Q: How does an antibody grip a surface that mixes acidic side chains, a glycine-rich loop and exposed aromatic rings? That is the problem posed by this site on a YCII-related domain-containing protein from Microbacteriaceae.

The target: MKVMLVMWSDGSYEGGDAEEDYAAWMRYEESLRTDGVLSDTAQFAEVEHARAVVTSISRHPDAEPQPSPALSGYYLLDVADLDAAADYARRAPLYGTVEVRPIVEY

The starting Fv: VH: QVQLVQSGAEVKKPGASVKVSCKASGYNITKTASHWVRQAPGQGLEWMGRIGKSEDTTKYAPRLQDRVTMTRDTSTSTVYMELSSLRSEDTAVYYCARWIGFFSDNADYWGQGTTVTVSS VL: DVVMTQSPLSLPVTLGQPASISCKSSQSLLVAFRRNALNWFQQRPGQSPRRLIYEASRRDSGVPDRFSGSGSGTDFTLKISRVEAEDVGVYYCMQNRQSPYTFGQGTRLEIK

Predicted structure:
């Protein structure tokens, strides 16, 4: 099944070492590749380059939604079930929350 | 607000040691790495090493690893770089710096620099 | 060690004109999320260095938008869209993918 892991940073990271942080994420990403479950990944650009656009048919045309700065990136996985996806999410070296979102398949 | 304040200029003879201090405020030095970078007169930047969150993550540049020691005193929020067996080519401005890693804030912080002169 | 090679080493520029600095690494600087462990620093005369760009293309807080970084893998570029008098100084690329962290030789930007 296809599942998106959505990375939500909580702002609790107090610093660290760039090399160690890079290595932790590279190990995590390589483990996903080795297990054959990684389909796609990206980091979102900084929130000031993001737009929240009200659709032309919205019933709230004057809404001023704001993109969240906490949303940082994603992993798209192909896994056996949600428990497997949750296990991968738990291992992410993120200071925050990983949202596990199954994708509808037809 | 993060601030890094270094000790004053030093003049040393060849073969001596120097210990430069870097007092940090506005963050916890036990939760991030502190880096040391030096710059010889009219030359570029050289990374000397970092003192990590733990001793297992402390790393020194291989060219200096036999002569450099980085320590910290958490009670005074101060990091130290000690360079031994000084040579004339160790004459430089020495900087402490804090650089932040993946998914962290997007600012760096540097000390004001400490001039170390090694002359006979 | 990862070798960082900058060009040009001296860059005279007319005020208001664009400037471009190249940095090449001897190894790929690619990390997770397709990011690159490549930084650009500015050092104005008599000052401590200041980071302008991290992860190849991301501007530090308070850095003007006339500064932009690009590139991936081994080839990187810093661009200044319109050079101002305050931009005089030496620019360094640095990799922080692995110890020892290594800087390019520096590019001296001067107003001609």
């Amino acid at each position: 099944m296809k599942v998106m892991l959505v990375m939500w940073s909580d702002g609790s990271y107090e610093g660290g070492d760039a090399e160690e942080d890079y290595a932790a994420w590279m190990r995590y990403e390589e483990s996903l590749r080795t297990d054959g479950v990684l389909s796609d990944t990206a980091q979102f650009a900084e929130v000031e380059h993001a737009r929240a656009v009200v659709t032309s048919i919205s019933r709230h045309p004057d809404a001023e939604p704001q993109p969240s700065p906490a949303l940082s990136g994603y992993y798209l996985l192909d896994v056996a079930d949600l428990d497997a996806a949750a296990d991968y999410a738990r291992r992410a070296p993120l200071y925050g929350t990983v949202e596990v979102r199954p994708i509808v398949e037809y | 607000q993060v601030q890094l304040v270094q000790s004053g200029a030093e003049v040393k003879k060849p073969g001596a040691s120097v210990k430069v201090s870097c007092k940090a405020s506005g963050y916890n030095i036990t939760k991030t790495a502190s880096h040391w970078v030096r710059q010889a007169p009219g030359q570029g930047l050289e990374w000397m090493g970092r003192i990590g969150k733990s001793e297992d993550t402390t790393k020194y540049a291989p060219r200096l690893q036999d002569r450099v020691t980085m320590t910290r005193d958490t009670s005074t929020s101060t990091v130290y770089m000690e360079l031994s067996s000084l040579r004339s080519e160790d004459t430089a401005v020495y900087y402490c710096a804090r650089w932040i890693g993946f998914f962290s804030d997007n600012a760096d912080y540097w000390g004001q620099g400490t001039t170390v002169t090694v002359s006979s | 060690d990862v070798v960082m090679t900058q060009s040009p080493l001296s860059l005279p520029v007319t005020l208001g004109q664009p400037a471009s600095i190249s940095c090449k690494s001897s190894q790929s600087l690619l990390v997770a999320f397709r990011r690159n462990a490549l930084n650009w620093f500015q050092q104005r005369p008599g000052q401590s260095p200041r980071r302008l760009i991290y992860e190849a293309s991301r501007r530090d807080s308070g850095v003007p938008d006339r500064f932009s970084g690009s590139g991936s893998g081994t080839d990187f570029t810093l661009k200044i869209s319109r050079v101002e008098a305050e931009d005089v100084g030496v620019y360094y690329c640095m990799q922080n993918r692995q110890s020892p962290y290594t800087f390019g030789q520096g590019t001296r930007l001067e107003i001609k």

A: It has to make up for the water that polar groups lose while fitting against the rings. All the structures and outcomes here are computed predictions, judged at the interface, rather than measurements. HC and LC mark the binder's heavy and light chains, unmarked residues are the target's, and numbering is sequential along each chain.

Q: HC R50 forms salt bridges with D17 and E19, LC F33 nestles among M7, W25, A42, Q43, G73 and Y75, and LC R34 grazes T41. Making HC R50→K, LC F33→L and LC R34→G would impair recognition. True?

A: Not true; predicted recognition improves, and this mutant becomes the template for further changes. Lysine keeps the salt bridges, leucine still meets M7, W25, A42 and Y75, and glycine has no steady partner. A less bulky LC loop may settle more easily, though no single change can take the credit.

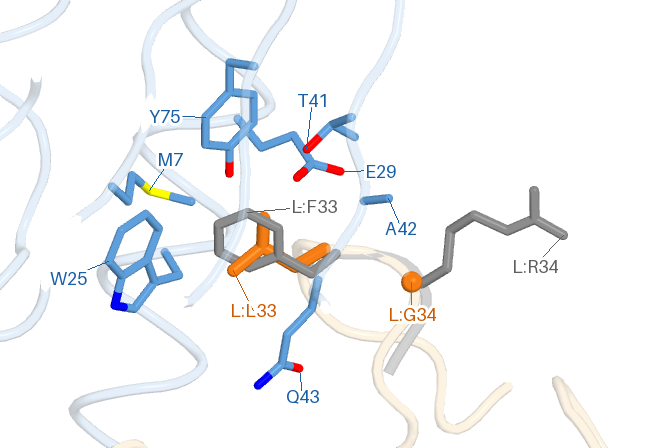
LC F33→L and LC R34→G near W25, T41 and Y75, with old side chains gray, new ones orange and target residues blue. Dashes in these pictures mark polar contacts in a single prediction; some don't hold up in repeat predictions, and the text doesn't count them.

Q: HC F102 lies against D21, Y22 and W25, LC R35 hydrogen-bonds to Q43, and LC Y101 rests on E19. What's the verdict on HC F102→W, LC R35→P and LC Y101→G?

A: Unfavourable, with far weaker predicted binding, so the template stands. No reliable pose emerges to explain why, although proline and glycine could each disturb a loop's shape.

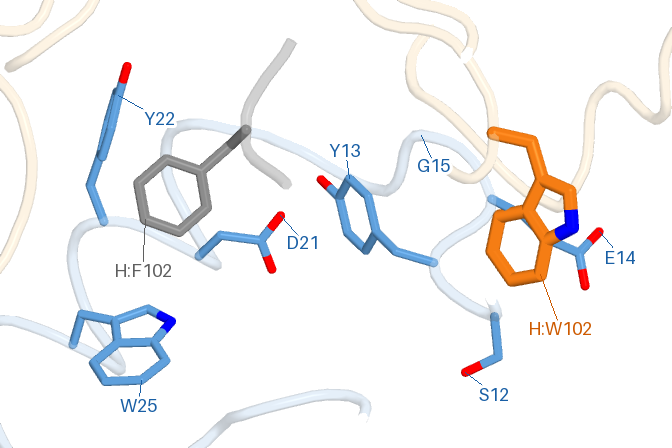
HC F102→W near D21, Y22 and W25, with the mutant laid onto the earlier pose.

Q: HC I100 touches G15, LC S57 has no steady contact, and LC R58 bonds to Q43, E46 and the F44 backbone. What would you anticipate from HC I100→K, LC S57→N and LC R58→N?

A: An improvement in predicted binding, making this the template. LC N57 takes up a hydrogen bond to Q43, while LC N58 and HC K100 only brush the target. HC F102 gains a bond from its backbone to D21, and HC S104 and HC N106 bond to the backbones of G15 and E14. Better seating of CDR-H3 may outweigh the lost arginine contacts.

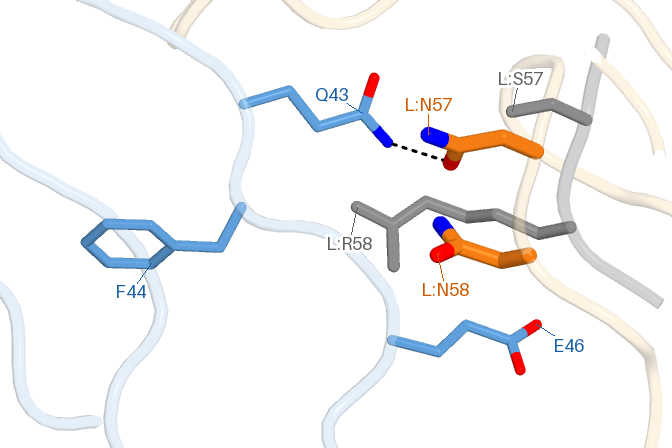
LC R58→N and LC S57→N beside Q43, F44 and E46.

Q: LC R35 now touches Q43 and bonds to the S72 backbone, while LC R97 and LC Q98 skim E19. Is it correct that a mutant with LC R35→I, LC R97→K and LC Q98→Y outperforms the template?

A: Incorrect; it is predicted to underperform and is dropped. Isoleucine meets Y22 and Q43, lysine meets M26, and tyrosine adds little. Isoleucine's side chain cannot hydrogen-bond to S72, which may be the cost.

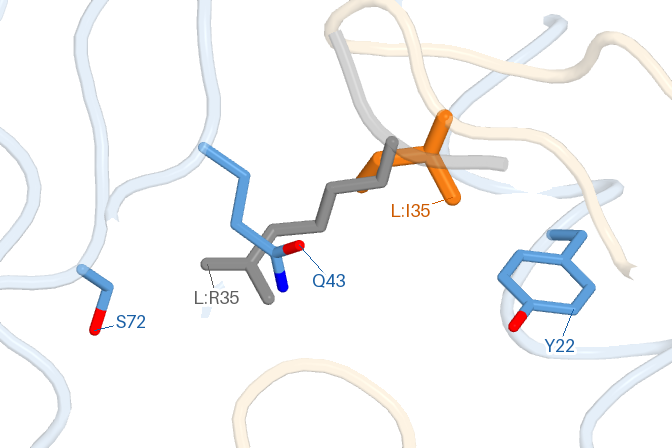
LC R35→I among Y22, Q43 and S72.

Q: HC K100 grazes A18, HC F102 covers D21, Y22 and W25, and HC D105 brushes G11 and Y13. HC K100→H, HC F102→R and HC D105→S would impair recognition. True?

A: True, modelled recognition is badly impaired. Histidine touches G15, serine has no steady partner, and arginine moves to Q43. The bonds to the E14 and G15 backbones also vanish. Arginine probably makes a poor substitute for a ring on this aromatic patch.

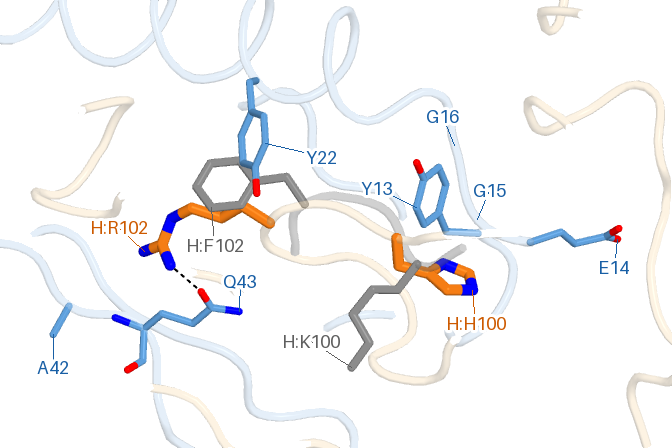
HC F102→R and HC K100→H near G15, Y22 and Q43, with the old binder laid onto the new pose.

Q: HC K53 skims Y13 and E20, HC F102 sits on that same patch, and LC E55 hydrogen-bonds to Y22 and, through its backbone, Q43. With HC K53→D, HC F102→W and LC E55→Q, would the complex be more or less stable?

A: About equally stable in the prediction, so the template stays. Tryptophan keeps phenylalanine's contacts and adds Q43, glutamine touches Y22 without those hydrogen bonds, and aspartate has no steady contact. The larger ring seems acceptable, which casts suspicion on the LC changes that accompany it in the earlier mutant.

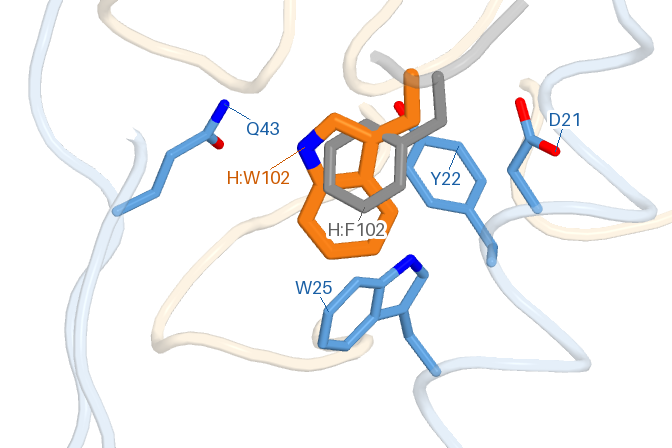
HC F102→W against D21, Y22, W25 and Q43.

Q: HC G52 has no steady partner, HC F103 touches W25 and S72, and LC N57 bonds to Q43. What's the verdict on HC G52→E, HC F103→E and LC N57→D?

A: Unfavourable, with much weaker computed binding. HC E52 lands near D17 and E20, HC E103 leaves W25 for Y13, and LC D57 lets go of Q43. Charge repulsion and lost hydrophobic packing probably both contribute.

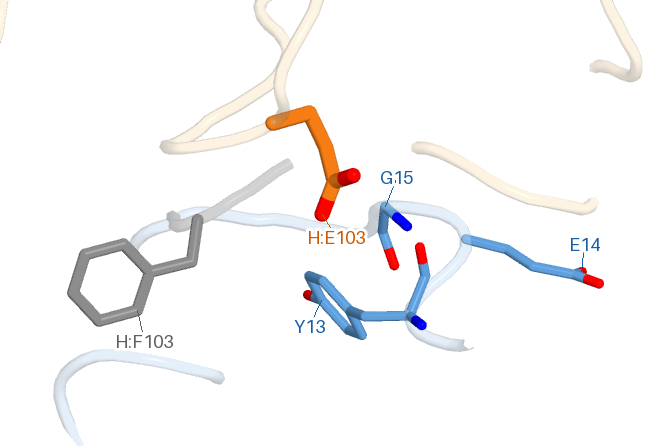
HC F103→E near Y13, E14 and G15, with the old binder laid onto the new pose.

Q: If you tried HC F103→L alone, at that contact with W25 and S72, what would you anticipate?

A: An improvement in modelled binding, and the template takes it on. Leucine keeps both partners. Elsewhere HC K59 gains a salt bridge to E19 and LC R97 settles on M26, although LC E55 loses Y22. A smaller, still hydrophobic side chain may let the surrounding loops fit better.

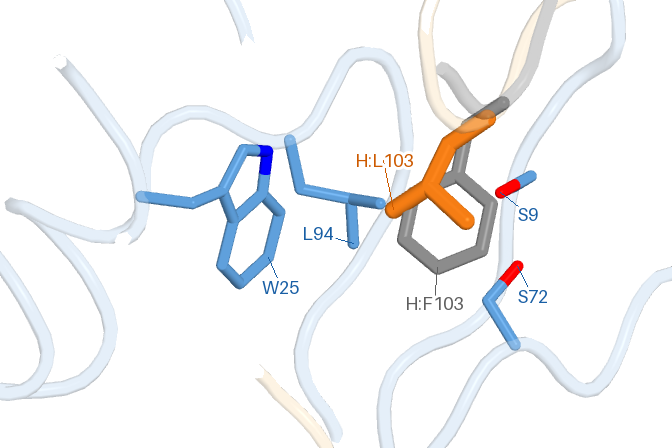
HC F103→L among S9, W25, S72 and L94.

Q: LC A32 rests on W25, LC G34 brushes T41, A42 and Q43, and LC N57 bonds to Q43. Would LC A32→S, LC G34→D and LC N57→L make the complex more or less stable?

A: Less stable, by prediction. Serine bonds to the W25 and M26 backbones and aspartate meets A42 and Q43, but leucine loses the Q43 hydrogen bond. The new polar contacts may not repay that loss and the cost of shedding water.

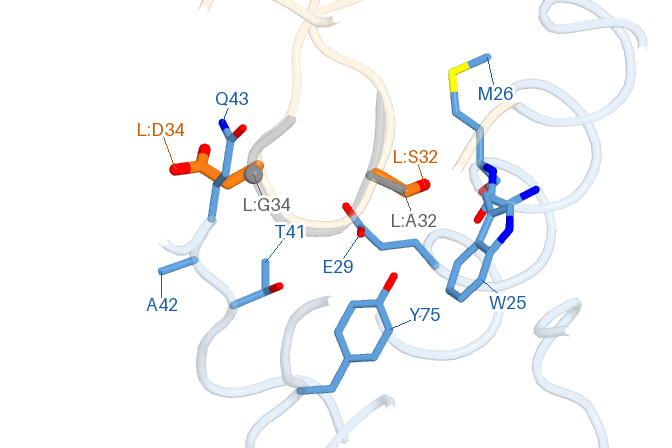
LC A32→S and LC G34→D near W25, M26, A42 and Q43.

Q: HC K50 pairs with D17 and E19, LC L33 lies against W25, G73 and Y75, and LC G34 hardly engages. Is it correct that reverting them, with HC K50→R, LC L33→F and LC G34→R, beats the template?

A: Incorrect; the reversion is expected to underperform, even though HC R50 keeps its salt bridges and LC R34 gains one with D40. LC F33 lacks leucine's backbone-to-backbone bond with Q43, and HC K59 loses E19. Loop fit may count for more than an added charge pair.

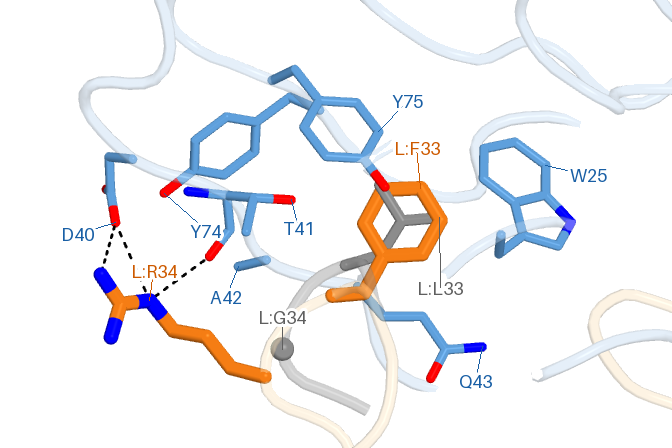
LC L33→F and LC G34→R near W25, D40, Q43 and Y75.

Q: HC A33 touches D17 and bonds backbone to backbone with G16, LC V31 sits on Y22 and M26, and the LC E55 backbone bonds to Q43. HC A33→G, LC V31→P and LC E55→T would impair recognition. True?

A: True, predicted recognition suffers severely. With no trustworthy pose, contacts cannot explain it, though glycine and proline might unsettle the two CDR1 loops.

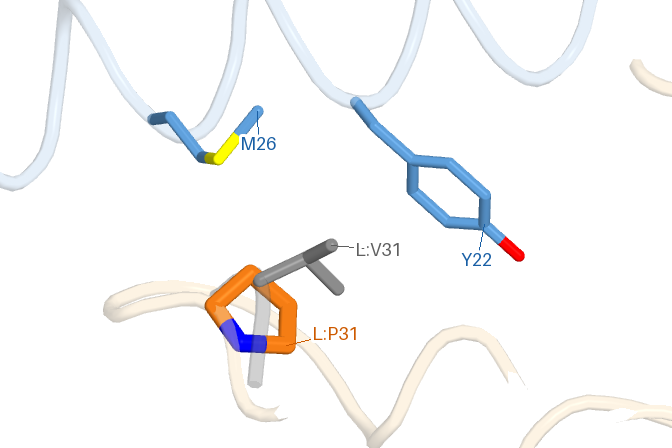
LC V31→P beside Y22 and M26, with the mutant laid onto the earlier pose.

Q: HC K53 and HC K100 only skim the target, whereas LC V31 fits against Y22 and M26. What's the verdict on HC K53→Y, HC K100→M and LC V31→F?

A: Unfavourable, with far weaker binding expected. The pose is uncertain, so any reason is tentative: phenylalanine may crowd the helix, and losing two lysines may reduce attraction to this acidic surface.

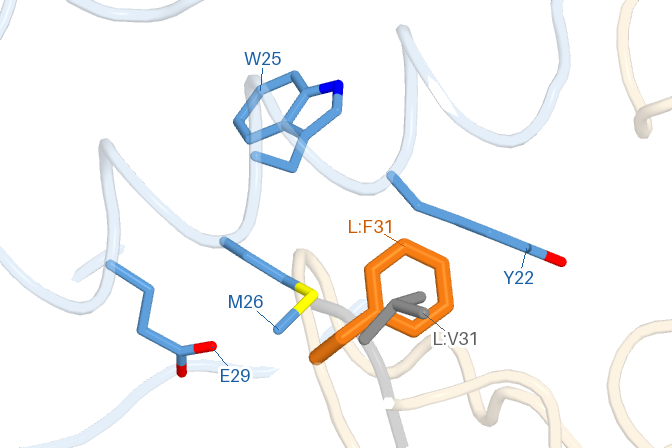
LC V31→F near Y22, W25, M26 and E29.

Q: HC G101 grazes G15, G16, A18 and D21, HC S104 touches Y13 and bonds to the G15 backbone, and LC V31 still meets Y22 and M26. What would you anticipate from HC G101→Y, HC S104→M and LC V31→I?

A: A steep decline in predicted binding. Isoleucine keeps valine's partners and tyrosine meets A18, but methionine ends up at P69 and A70. Neighbouring CDR-H3 residues lose bonds to D21 and E14, and HC L103 leaves W25, suggesting that added bulk displaces the loop.

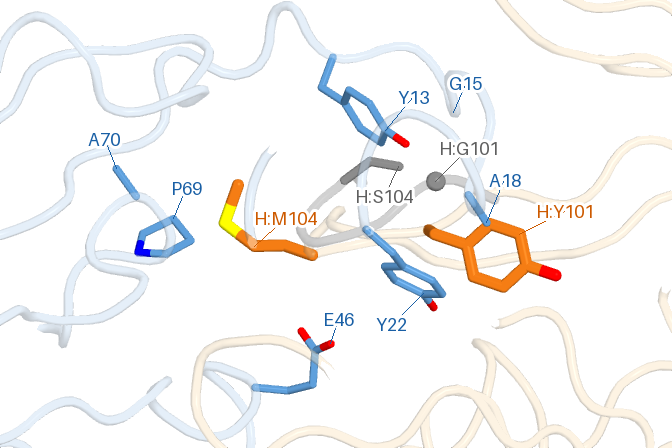
HC S104→M and HC G101→Y near G15, A18, P69 and A70, with the old binder laid onto the new pose.

Q: HC A33 holds G16 and D17, HC N106 bonds to the E14 backbone, and LC R35 reaches Q43 and S72. With HC A33→Q, HC N106→T and LC R35→Y, would the complex be more or less stable?

A: Much less stable as modelled, with no dependable pose to interpret. Each original residue bonds to the target's backbone, so several anchors may be disturbed together.

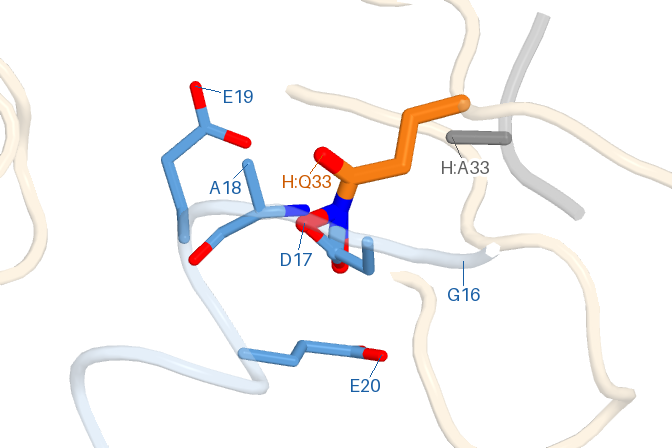
HC A33→Q beside G16, D17 and E19.

Q: LC E55 bonds to Q43 through its backbone. Is it correct that LC E55→N alone outperforms the template?

A: Incorrect; it underperforms by a wide margin in the prediction. Asparagine bonds to Y22 and Q43, yet LC L33 loses W25 and HC L103 loses S72. Since glutamine appears tolerated in an earlier combination, the shorter side chain may matter more than the lost charge, perhaps pulling the binder out of position.

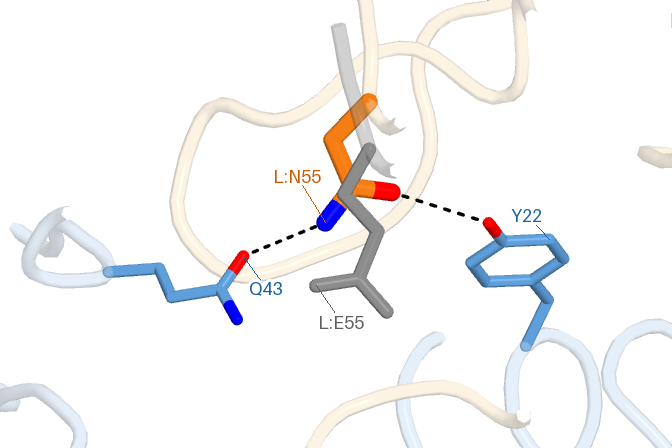
LC E55→N beside Y22 and Q43.

Q: LC N58 brushes Q43 and E46, LC S99 bonds to E19 through side chain and backbone, and LC Y101 rests on E19. LC N58→S, LC S99→A and LC Y101→R would impair recognition. True?

A: True, computed recognition is impaired. Arginine forms a salt bridge with E19, but alanine loses the hydrogen bonds, LC S58 has no steady contact, and LC L33 slips off W25 and G73. The new charge pair apparently cannot cover those losses.

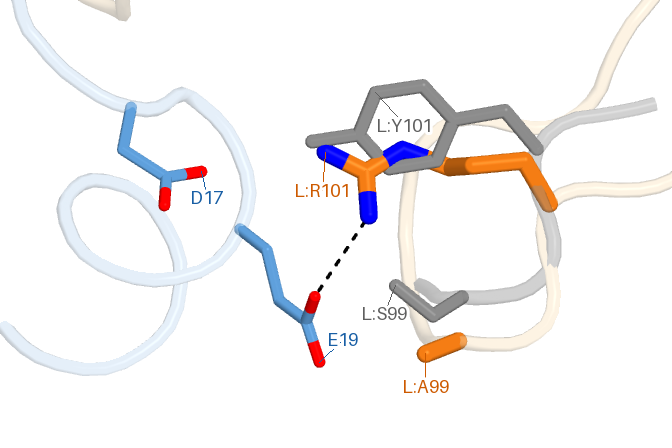
LC Y101→R and LC S99→A beside D17 and E19.

Q: HC S104 engages Y13 and G15, LC A32 touches W25, and LC R97 lies on M26. What's the verdict on HC S104→N, LC A32→G and LC R97→S?

A: Unfavourable, with much weaker predicted binding. All three positions lose their hold, and HC L103 also leaves W25. Trimming the LC side chains probably removes useful packing, while asparagine may not fit where serine does.

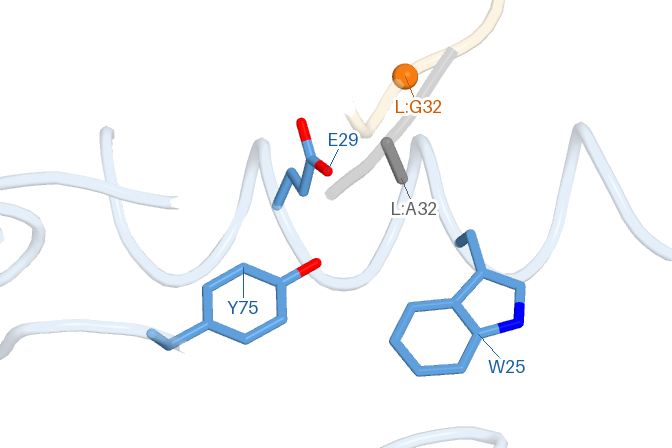
LC A32→G near W25, E29 and Y75.

Q: Which design comes out best overall?

A: The template carrying HC R50→K, HC I100→K, HC F103→L, LC F33→L, LC R34→G, LC S57→N and LC R58→N. It is predicted to bind far better than the start, with a confidently modelled interface.

Its sequence: VH: QVQLVQSGAEVKKPGASVKVSCKASGYNITKTASHWVRQAPGQGLEWMGKIGKSEDTTKYAPRLQDRVTMTRDTSTSTVYMELSSLRSEDTAVYYCARWKGFLSDNADYWGQGTTVTVSS VL: DVVMTQSPLSLPVTLGQPASISCKSSQSLLVALGRNALNWFQQRPGQSPRRLIYEANNRDSGVPDRFSGSGSGTDFTLKISRVEAEDVGVYYCMQNRQSPYTFGQGTRLEIK

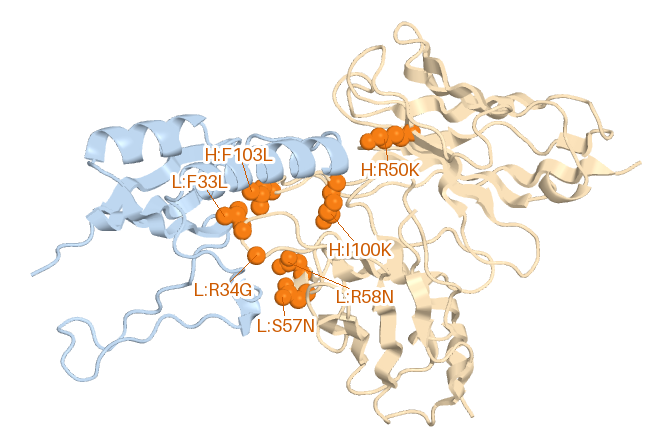
The whole final complex, with the target pale blue, the binder pale orange and side chains that differ from the start as orange spheres.

Q: So what does this target want from a binder?

A: The predictions favour closely fitted hydrophobic side chains over Y22, W25 and M26: an aromatic ring at HC 102, leucines at HC 103 and LC 33, and compact LC V31 and LC A32. Of these, only HC L103 has the support of a change made alone.

Along the loop from Y13 to G16, they favour small residues at HC 33, HC 101 and HC 104, with HC A33, HC S104 and HC N106 bonding to the target's backbone. HC K50, HC K59 and LC S99 suit the acidic stretch around D17 and E19, while LC R35, LC E55 and LC N57 gather around Q43.

They disfavour acids facing D17 and E20, charged replacements at HC 102 or HC 103, bulk against the glycine-rich loop, prolines in CDR-L1 and asparagine at LC 55. Extra hydrogen bonds or salt bridges bring no predicted gain when packing on W25 is lost with them.